The target is a MerR family DNA-binding protein from Gammaproteobacteria.

Target sequence: MAHWFNLSQAAFFSMSPSAWLEFLLRLRTTHMTIGKMQTFAKLRSAGDSTVAERRQMLESHLQDVQVEVVDMQKAIAALQVKIDYYRVLEAKKDV

Starting binder sequence: MSSRLLTDEEAAAFVEALVKANLSMAEMVGAFLRYYDNASPENRKQVREIFRQALEKIAKLKEEANQ

Folding the sequences together gives this model.
């Protein structure tokens, strides 16, 4: 967690084209909309005056990602229950 | 459609075309991501490298213009 956060901060403030691209892809694979990513890129091109706005966009996105993690955990639990149900059915047929 | 891999020469020409188009960064990001979302794993790898090279050339051209 802390190492991920430190890497994100370094990429955010001192970005080569490669680091910038990797950061964009992390935002996209965590489902930031293309429109919001275009807004973020526009803000970044405007320079240091938009740093707070960019931070606020990322904080909002992090909250959305955290909700997705919770929803995925619920889906995992539901799958495990269903898998266990089928295992019981298989054991009944064997006995 | 554009699902086939580009040759090295085609990819280099595409990088040059992106640089010459003088798109805003927002426009480049949008075009890249729309292609990337629908591309195969192989095409994603290729377009990612094309975009990286375009970004590098744009950054170098801006440095040269400021000198």
């Amino acid at each position: 967690m802390a190492h991920w956060f430190n890497l994100s901060q370094a990429a955010f403030f001192s970005m080569s084209p490669s680091a910038w691209l990797e950061f964009l892809l992390r935002l996209r694979t965590t489902h930031m909309t293309i429109g919001k990513m275009q807004t973020f890129a526009k803000l970044r091109s405007a320079g240091d005056s938009t740093v707070a706005e960019r931070r606020q966009m990322l904080e909002s996105h992090l909250q959305d990602v955290q909700v997705e993690v919770v929803d995925m955990q619920k889906a995992i639990a539901a799958l495990q229950v269903k898998i266990d149900y089928y295992r019981v059915l298989e054991a009944k047929k064997d006995v | 459609m554009s699902s086939r891999l580009l040759t090295d020469e085609e990819a280099a020409a595409f990088v040059e075309a992106l640089v010459k188009a003088n798109l805003s960064m927002a426009e480049m990001v949008g075009a890249f991501l729309r292609y990337y979302d629908n591309a195969s794993p192989e095409n994603r790898k290729q377009v990612r490298e094309i975009f990286r090279q375009a970004l590098e050339k744009i950054a170098k051209l801006k440095e040269e213009a400021n000198q």

All structures and binding effects described here are computed predictions, and none is an experimental measurement.

## Variant 1: Leu33Glu and Tyr36Arg

With Leu33Glu and Tyr36Arg in the binder's second helix, predicted affinity decreases sharply. In the starting design, Leu33 rests against the target's Arg28, Ile34 and Met37, and Tyr36 against its Leu25. The variant cannot be placed reliably, plausibly because charged groups now face a largely nonpolar surface. The starting design remains the current lead.

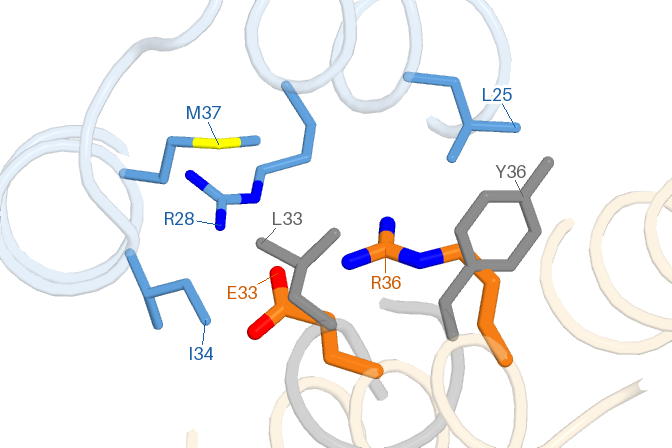
Leu33Glu and Tyr36Arg overlaid on the earlier pose near target Leu25, Arg28, Ile34 and Met37, with old side chains gray, new ones orange and target residues blue. Throughout, dashed lines are the polar contacts of just the one model drawn; some don't hold up in repeat predictions, and the text doesn't count them.

## Variant 2: Glu27Asp

Glu27Asp, in helix 2, comes out ahead in the prediction and becomes the current lead. Both acids only graze target Gln38, so the local contact does not explain the gain. Elsewhere, binder Val29 gains target Leu24, binder Leu55 trades target Trp20 for Leu21, and binder Arg48 and Phe51 ease away from that leucine. The benefit may lie in this resettling.

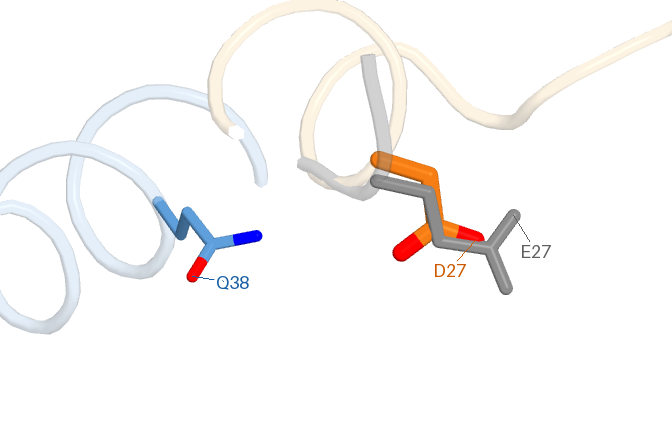
Glu27Asp beside target Gln38.

## Variant 3: Ala26Asn, Val29Tyr and Leu33Phe

The modelled interaction gets much weaker with Ala26Asn, Val29Tyr and Leu33Phe. In the current lead, Ala26 lies against target Gln38 and forms a backbone hydrogen bond with it, while Val29 meets target Leu24, Met37 and Ala41. Leu33 shares that methionine. All three replacements are larger, so crowding may be why no dependable pose emerges.

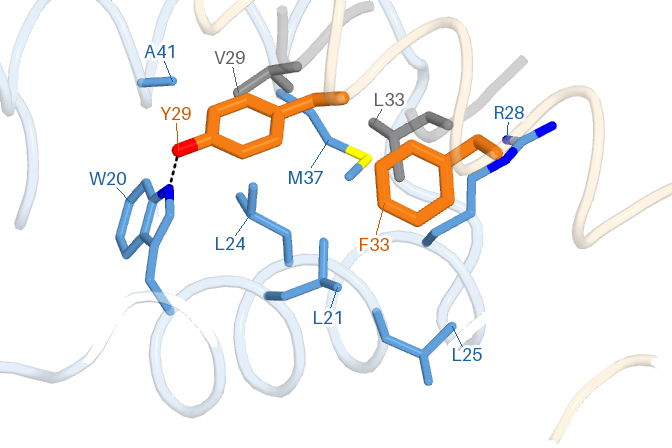
Leu33Phe and Val29Tyr among target residues including Leu24, Arg28, Met37 and Ala41.

## Variant 4: Val29Gln, Arg52Leu and Leu55Ile

Combining Val29Gln, Arg52Leu and Leu55Ile puts the variant far behind in the prediction, with its placement uncertain. Glutamine brings a polar amide to Val29's nonpolar site. The other mutations alter helix 3, where Arg52 contacts target Pro17 and Ser18, and Leu55 contacts target Pro17 and Leu21. Burying the amide could be costly, but its effect is not isolated.

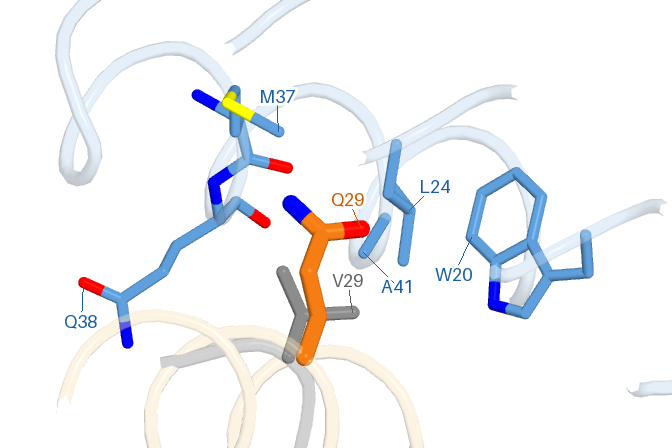
Val29Gln overlaid on the earlier pose near target Trp20, Leu24, Met37 and Ala41.

## Variant 5: Ala26Asp, Gly30Val and Arg52Lys

Ala26Asp, Gly30Val and Arg52Lys together decrease predicted affinity greatly. Asp26 gains target Ala41 and a salt bridge to target Lys42, but loses the backbone hydrogen bond to Gln38. Val30 presses against target Ile34 and Gln38, which glycine only skims, and Lys52 keeps target Ser18 but loses Pro17. The added bulk may hold helix 2 away from its preferred seat, outweighing the new salt bridge.

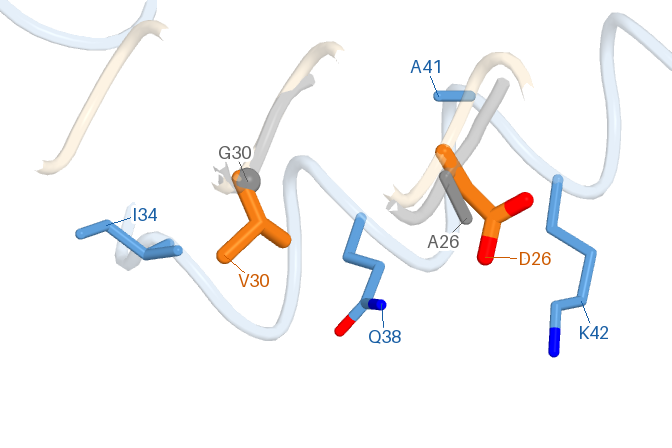
Ala26Asp and Gly30Val facing target Ile34, Gln38, Ala41 and Lys42.

## Variant 6: Ala26Val

On its own, Ala26Val makes the modelled interaction far weaker. Alanine's close fit and backbone hydrogen bond at target Gln38 give way to an unresolved binding arrangement. Valine adds just two methyl groups, which suggests very little spare room here, although its lower preference for helices may also contribute.

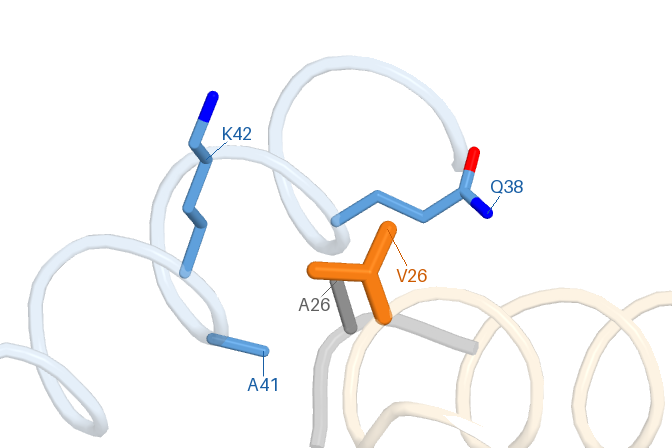
Ala26Val near target Gln38, Ala41 and Lys42.

## Variant 7: Gly30Asn, Arg34Asn and Glu56Asp

The variant carrying Gly30Asn, Arg34Asn and Glu56Asp comes out well behind in the prediction and finds no convincing pose. Binder Arg34 normally leans on target Ile34, Gly30 lies close to the same isoleucine, and Glu56 brushes target Pro17. Asparagine could crowd position 30 while lacking arginine's reach at 34, though the causes cannot be separated.

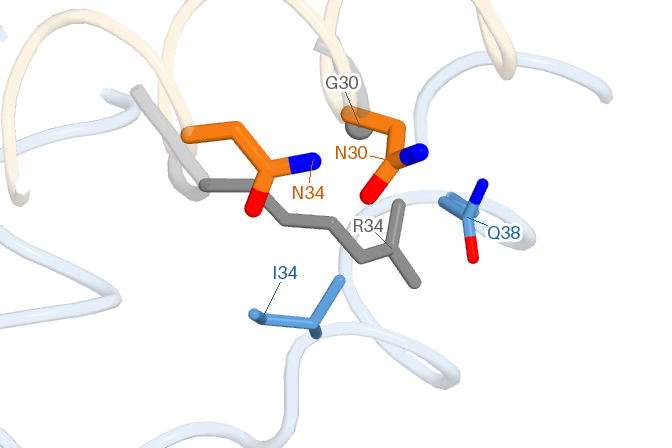
Gly30Asn and Arg34Asn beside target Ile34 and Gln38.

## Variant 8: Tyr36Arg and Ala59Glu

Predicted affinity decreases steeply with Tyr36Arg and Ala59Glu, and the binder's position becomes uncertain. Tyr36 covers target Leu25, whereas Ala59, in helix 3, has no lasting target contact. Suspicion therefore falls on exchanging the aromatic ring for a charged chain, as in variant 1, but Tyr36Arg is not tested alone.

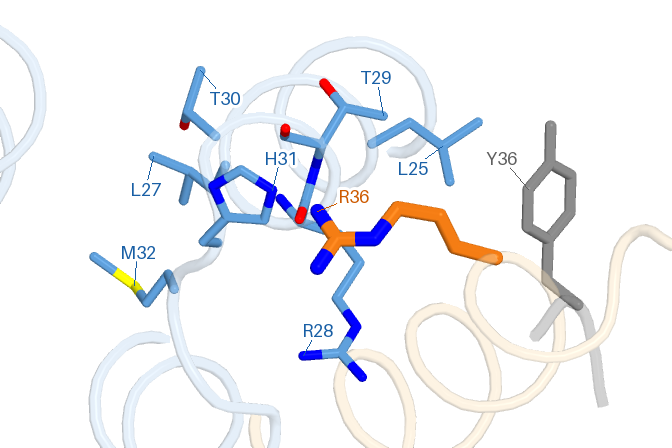
Tyr36Arg overlaid on the earlier pose near target Leu25, Arg28 and Thr29.

## Variant 9: Phe51Met

With Phe51Met in helix 3, the modelled interaction gets weaker. Methionine engages target Leu21 more fully than phenylalanine does, and binder Glu56 closes on target Pro17. However, binder Val29 loses target Leu24 and binder Leu55 loses Leu21. The rigid ring may matter mainly for holding these other side chains in place.

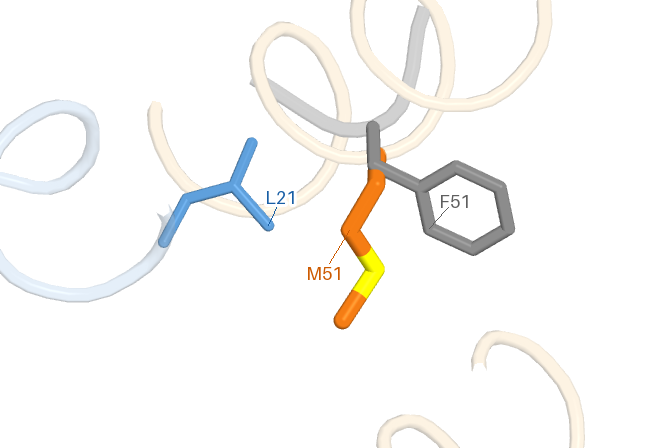
Phe51Met next to target Leu21.

## Variant 10: Arg34Lys, Arg52Tyr and Leu55Val

Arg34Lys, Arg52Tyr and Leu55Val leave the variant behind in the prediction. Tyr52 gives up target Pro17 but reaches Leu21 and hydrogen-bonds to Glu22. Val55 adds target Ser18, to which binder Glu56 now hydrogen-bonds. On helix 2, Lys34 hardly reaches target Ile34, and Leu33 loses target Arg28. Exposed hydrogen bonds compete with water, so they may not repay this loosening.

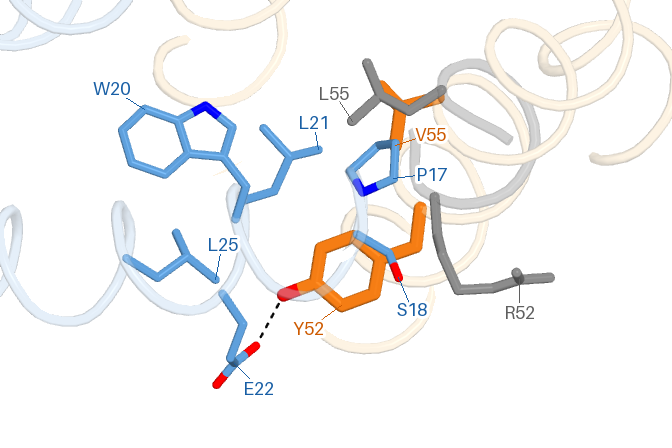
Arg52Tyr and Leu55Val against target residues including Pro17, Ser18, Leu21 and Glu22.

## Variant 11: Ala26Gly, Arg34Tyr and Glu56Asp

A large decrease in predicted affinity follows Ala26Gly, Arg34Tyr and Glu56Asp, with no trustworthy pose. Glycine removes the methyl group beside target Gln38 and tends to loosen helices. Tyrosine replaces the flexible chain lying on target Ile34, and aspartate shortens a marginal neighbour of target Pro17. Any of these could contribute.

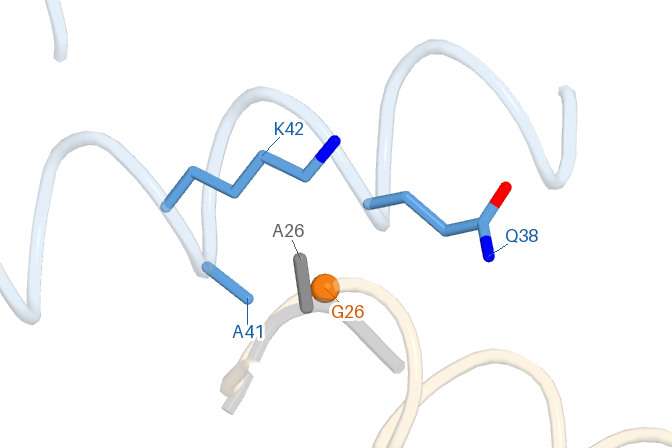
Ala26Gly near target Gln38, Ala41 and Lys42.

## Variant 12: Asp37Leu

Asp37Leu, in helix 2, leaves predicted affinity about the same. The salt bridge to target Arg28 disappears, but leucine lies against that arginine, and binder Met25 gains target Ser45. Nonpolar contact seems able to stand in for the charge pair. The current lead keeps Asp37.

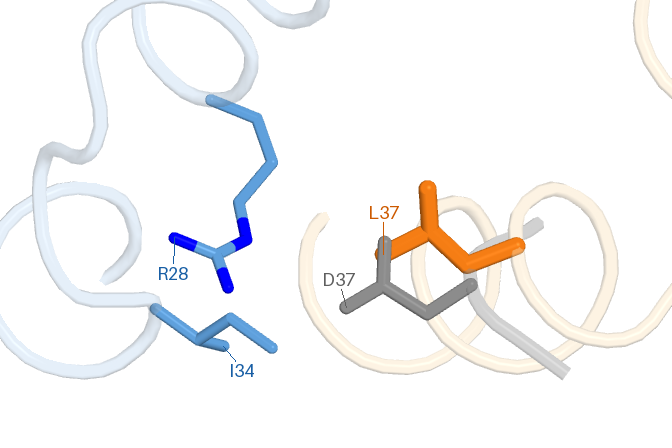
Asp37Leu beside target Arg28 and Ile34.

## Variant 13: Tyr36Trp and Arg48Val

The modelled interaction gets stronger with Tyr36Trp and Arg48Val, and both are carried forward. Trp36 keeps tyrosine's contact with target Leu25 and extends to Thr29. In helix 3, Arg48 had rested on Leu25, whereas Val48 only skims target Leu21 and Leu25. The broader ring may cover this patch better, or removing a charge beside the leucines may help.

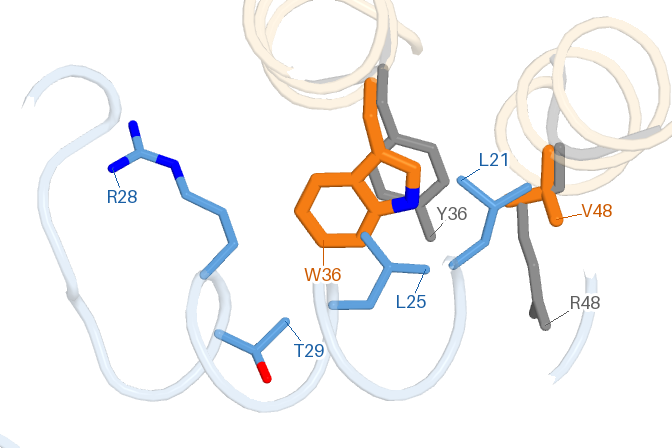
Tyr36Trp and Arg48Val around target Leu21, Leu25, Arg28 and Thr29.

## Variant 14: Met25Glu, Ala31Ile and Asn43Lys

With Met25Glu, Ala31Ile and Asn43Lys, predicted affinity increases, and this variant becomes the current lead. Met25, in helix 2, only brushes target Trp20, Ala41 and Ser45, whereas Glu25 forms a salt bridge with target Arg44 and sits against Ser45. Binder positions 31 and 43 make no steady target contact before or after. The charge pair is the likeliest explanation, though the other mutations could act through the binder's fold.

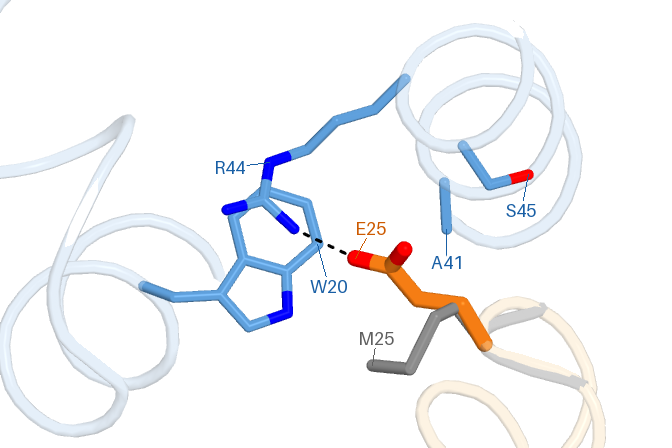
Met25Glu near target Trp20, Ala41, Arg44 and Ser45.

## Variant 15: Gly30Leu and Phe32His

Gly30Leu with Phe32His comes out far behind in the prediction, without a well-defined pose. In the current lead, Phe32 of helix 2 nestles among target Leu21, Leu24 and Leu25. Histidine is smaller and more polar, probably a poor match for them, and leucine at 30 may crowd target Ile34 and Gln38.

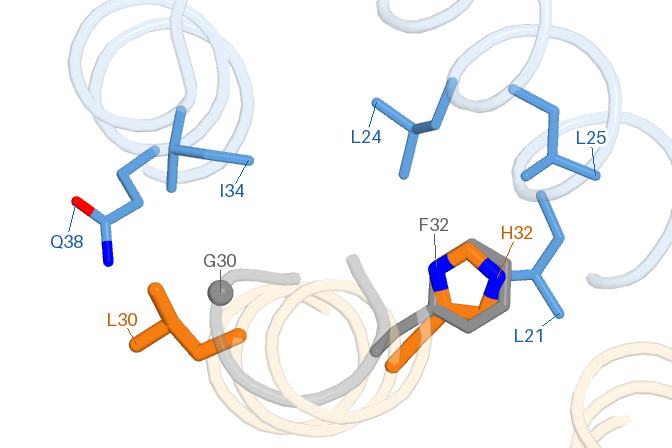
Phe32His and Gly30Leu facing target Leu21, Leu24, Leu25, Ile34 and Gln38.

## Variant 16: Phe32Arg

Phe32Arg alone is enough to make the modelled interaction much weaker. The ring that meets target Leu21, Leu24 and Leu25 is gone, and the binder no longer docks convincingly. Leucines offer no partner for arginine's charge, so the loss likely reflects this site's need for a hydrophobic side chain.

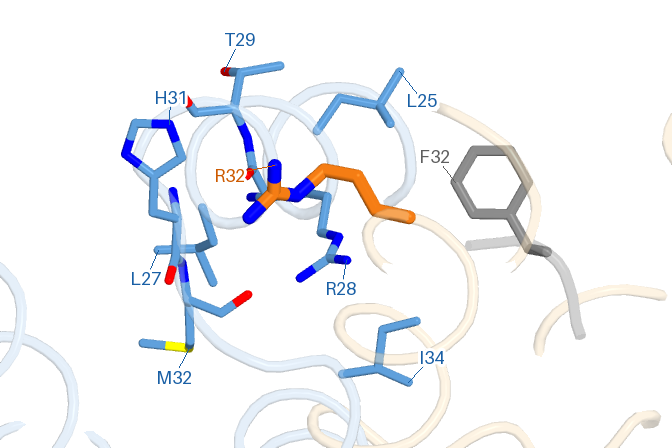
Phe32Arg overlaid on the earlier pose near target Leu25, Arg28 and Ile34.

## Variant 17: Glu25Leu and Phe32Asp

For Glu25Leu with Phe32Asp, predicted affinity decreases heavily and the pose is left in doubt. Leucine cannot make Glu25's salt bridge to target Arg44, and aspartate puts a charge where Phe32 meets the target's leucines. Since earlier leads manage with nonpolar Met25, position 32 probably accounts for more of the loss.

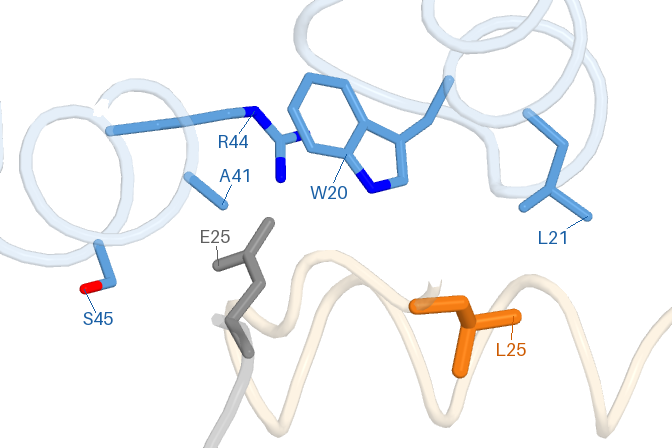
Glu25Leu overlaid on the earlier pose near target Trp20, Arg44 and Ser45.

## Variant 18: Ala26Asp and Val29Phe

Ala26Asp and Val29Phe send the variant far behind in the prediction, with no settled placement. In the current lead, Val29 fits among target Trp20, Leu24, Met37 and Ala41, while Ala26 adjoins target Gln38. Phenylalanine preserves the nonpolar character but may overfill the site, and aspartate enlarges a position that already appears tight.

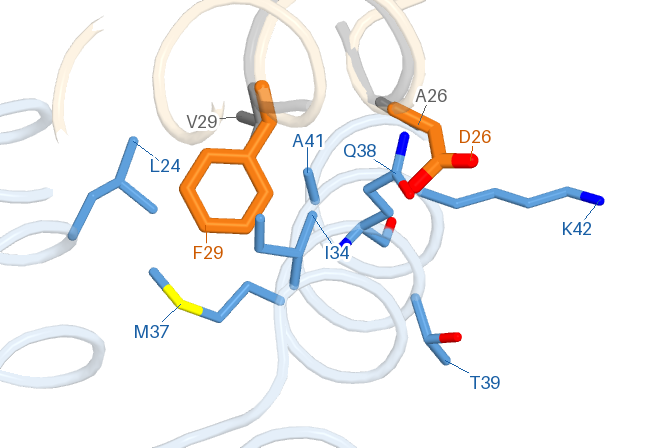
Val29Phe and Ala26Asp overlaid on the earlier pose near target Leu24, Met37, Gln38 and Ala41.

## Variant 19: Asp37Val

The modelled interaction gets weaker with Asp37Val, so the current lead stands. Valine touches target Arg28 but forfeits the salt bridge. Leucine made the same exchange at no evident cost in an earlier lead, so valine's shorter reach or poorer fit to a helix may explain the difference.

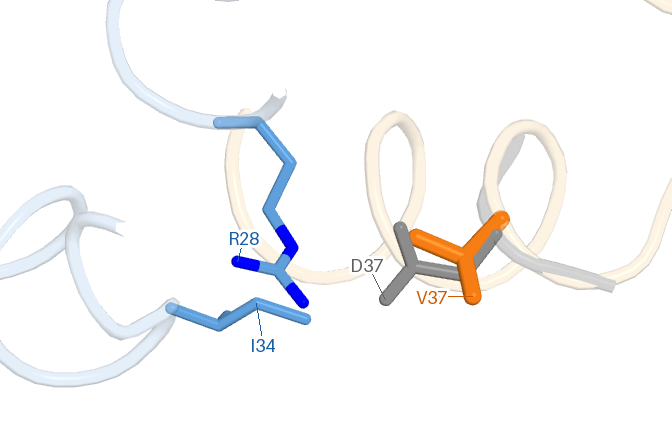
Asp37Val beside target Arg28 and Ile34.

## What the predictions favor

The best design overall is variant 14, which carries Met25Glu, Glu27Asp, Ala31Ile, Tyr36Trp, Asn43Lys and Arg48Val. It comes out far ahead of the starting design in the prediction, and its interface is modelled with confidence.

Final binder sequence: MSSRLLTDEEAAAFVEALVKANLSEADMVGIFLRYWDNASPEKRKQVVEIFRQALEKIAKLKEEANQ

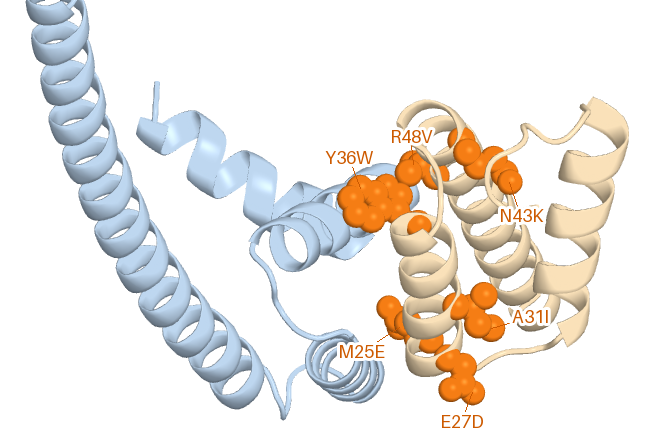
The final complex, with the target pale blue, the binder pale orange and side chains that differ from the start as orange spheres.

The predictions favor a closely fitted nonpolar face on the binder's second helix. Phe32 covers target Leu21, Leu24 and Leu25, the compact Val29 sits among target Trp20, Leu24, Met37 and Ala41, and Leu33 meets target Arg28, Ile34 and Met37. A large aromatic at 36 suits target Leu25 and Thr29. Beside target Gln38, the favored residues are small: alanine at 26 and glycine at 30.

Around this core, the predictions favor acids facing the target's arginines, with Glu25 at Arg44 and Asp37 at Arg28, although leucine is tolerated at 37. Binder Arg34 lies along target Ile34, and Asp27 is preferred to glutamate for reasons its own contact does not reveal. On helix 3, Arg52 and Leu55 cover the region of target Pro17, Ser18 and Leu21, with Phe51 apparently in support.

The changes to avoid are charged or polar groups in the nonpolar core and extra bulk at 26, 29 or 30. That evidence is firmest for Phe32Arg and Ala26Val, each tested alone. New salt bridges and hydrogen bonds do not raise predicted affinity in the variants that also disturb the fit of helix 2.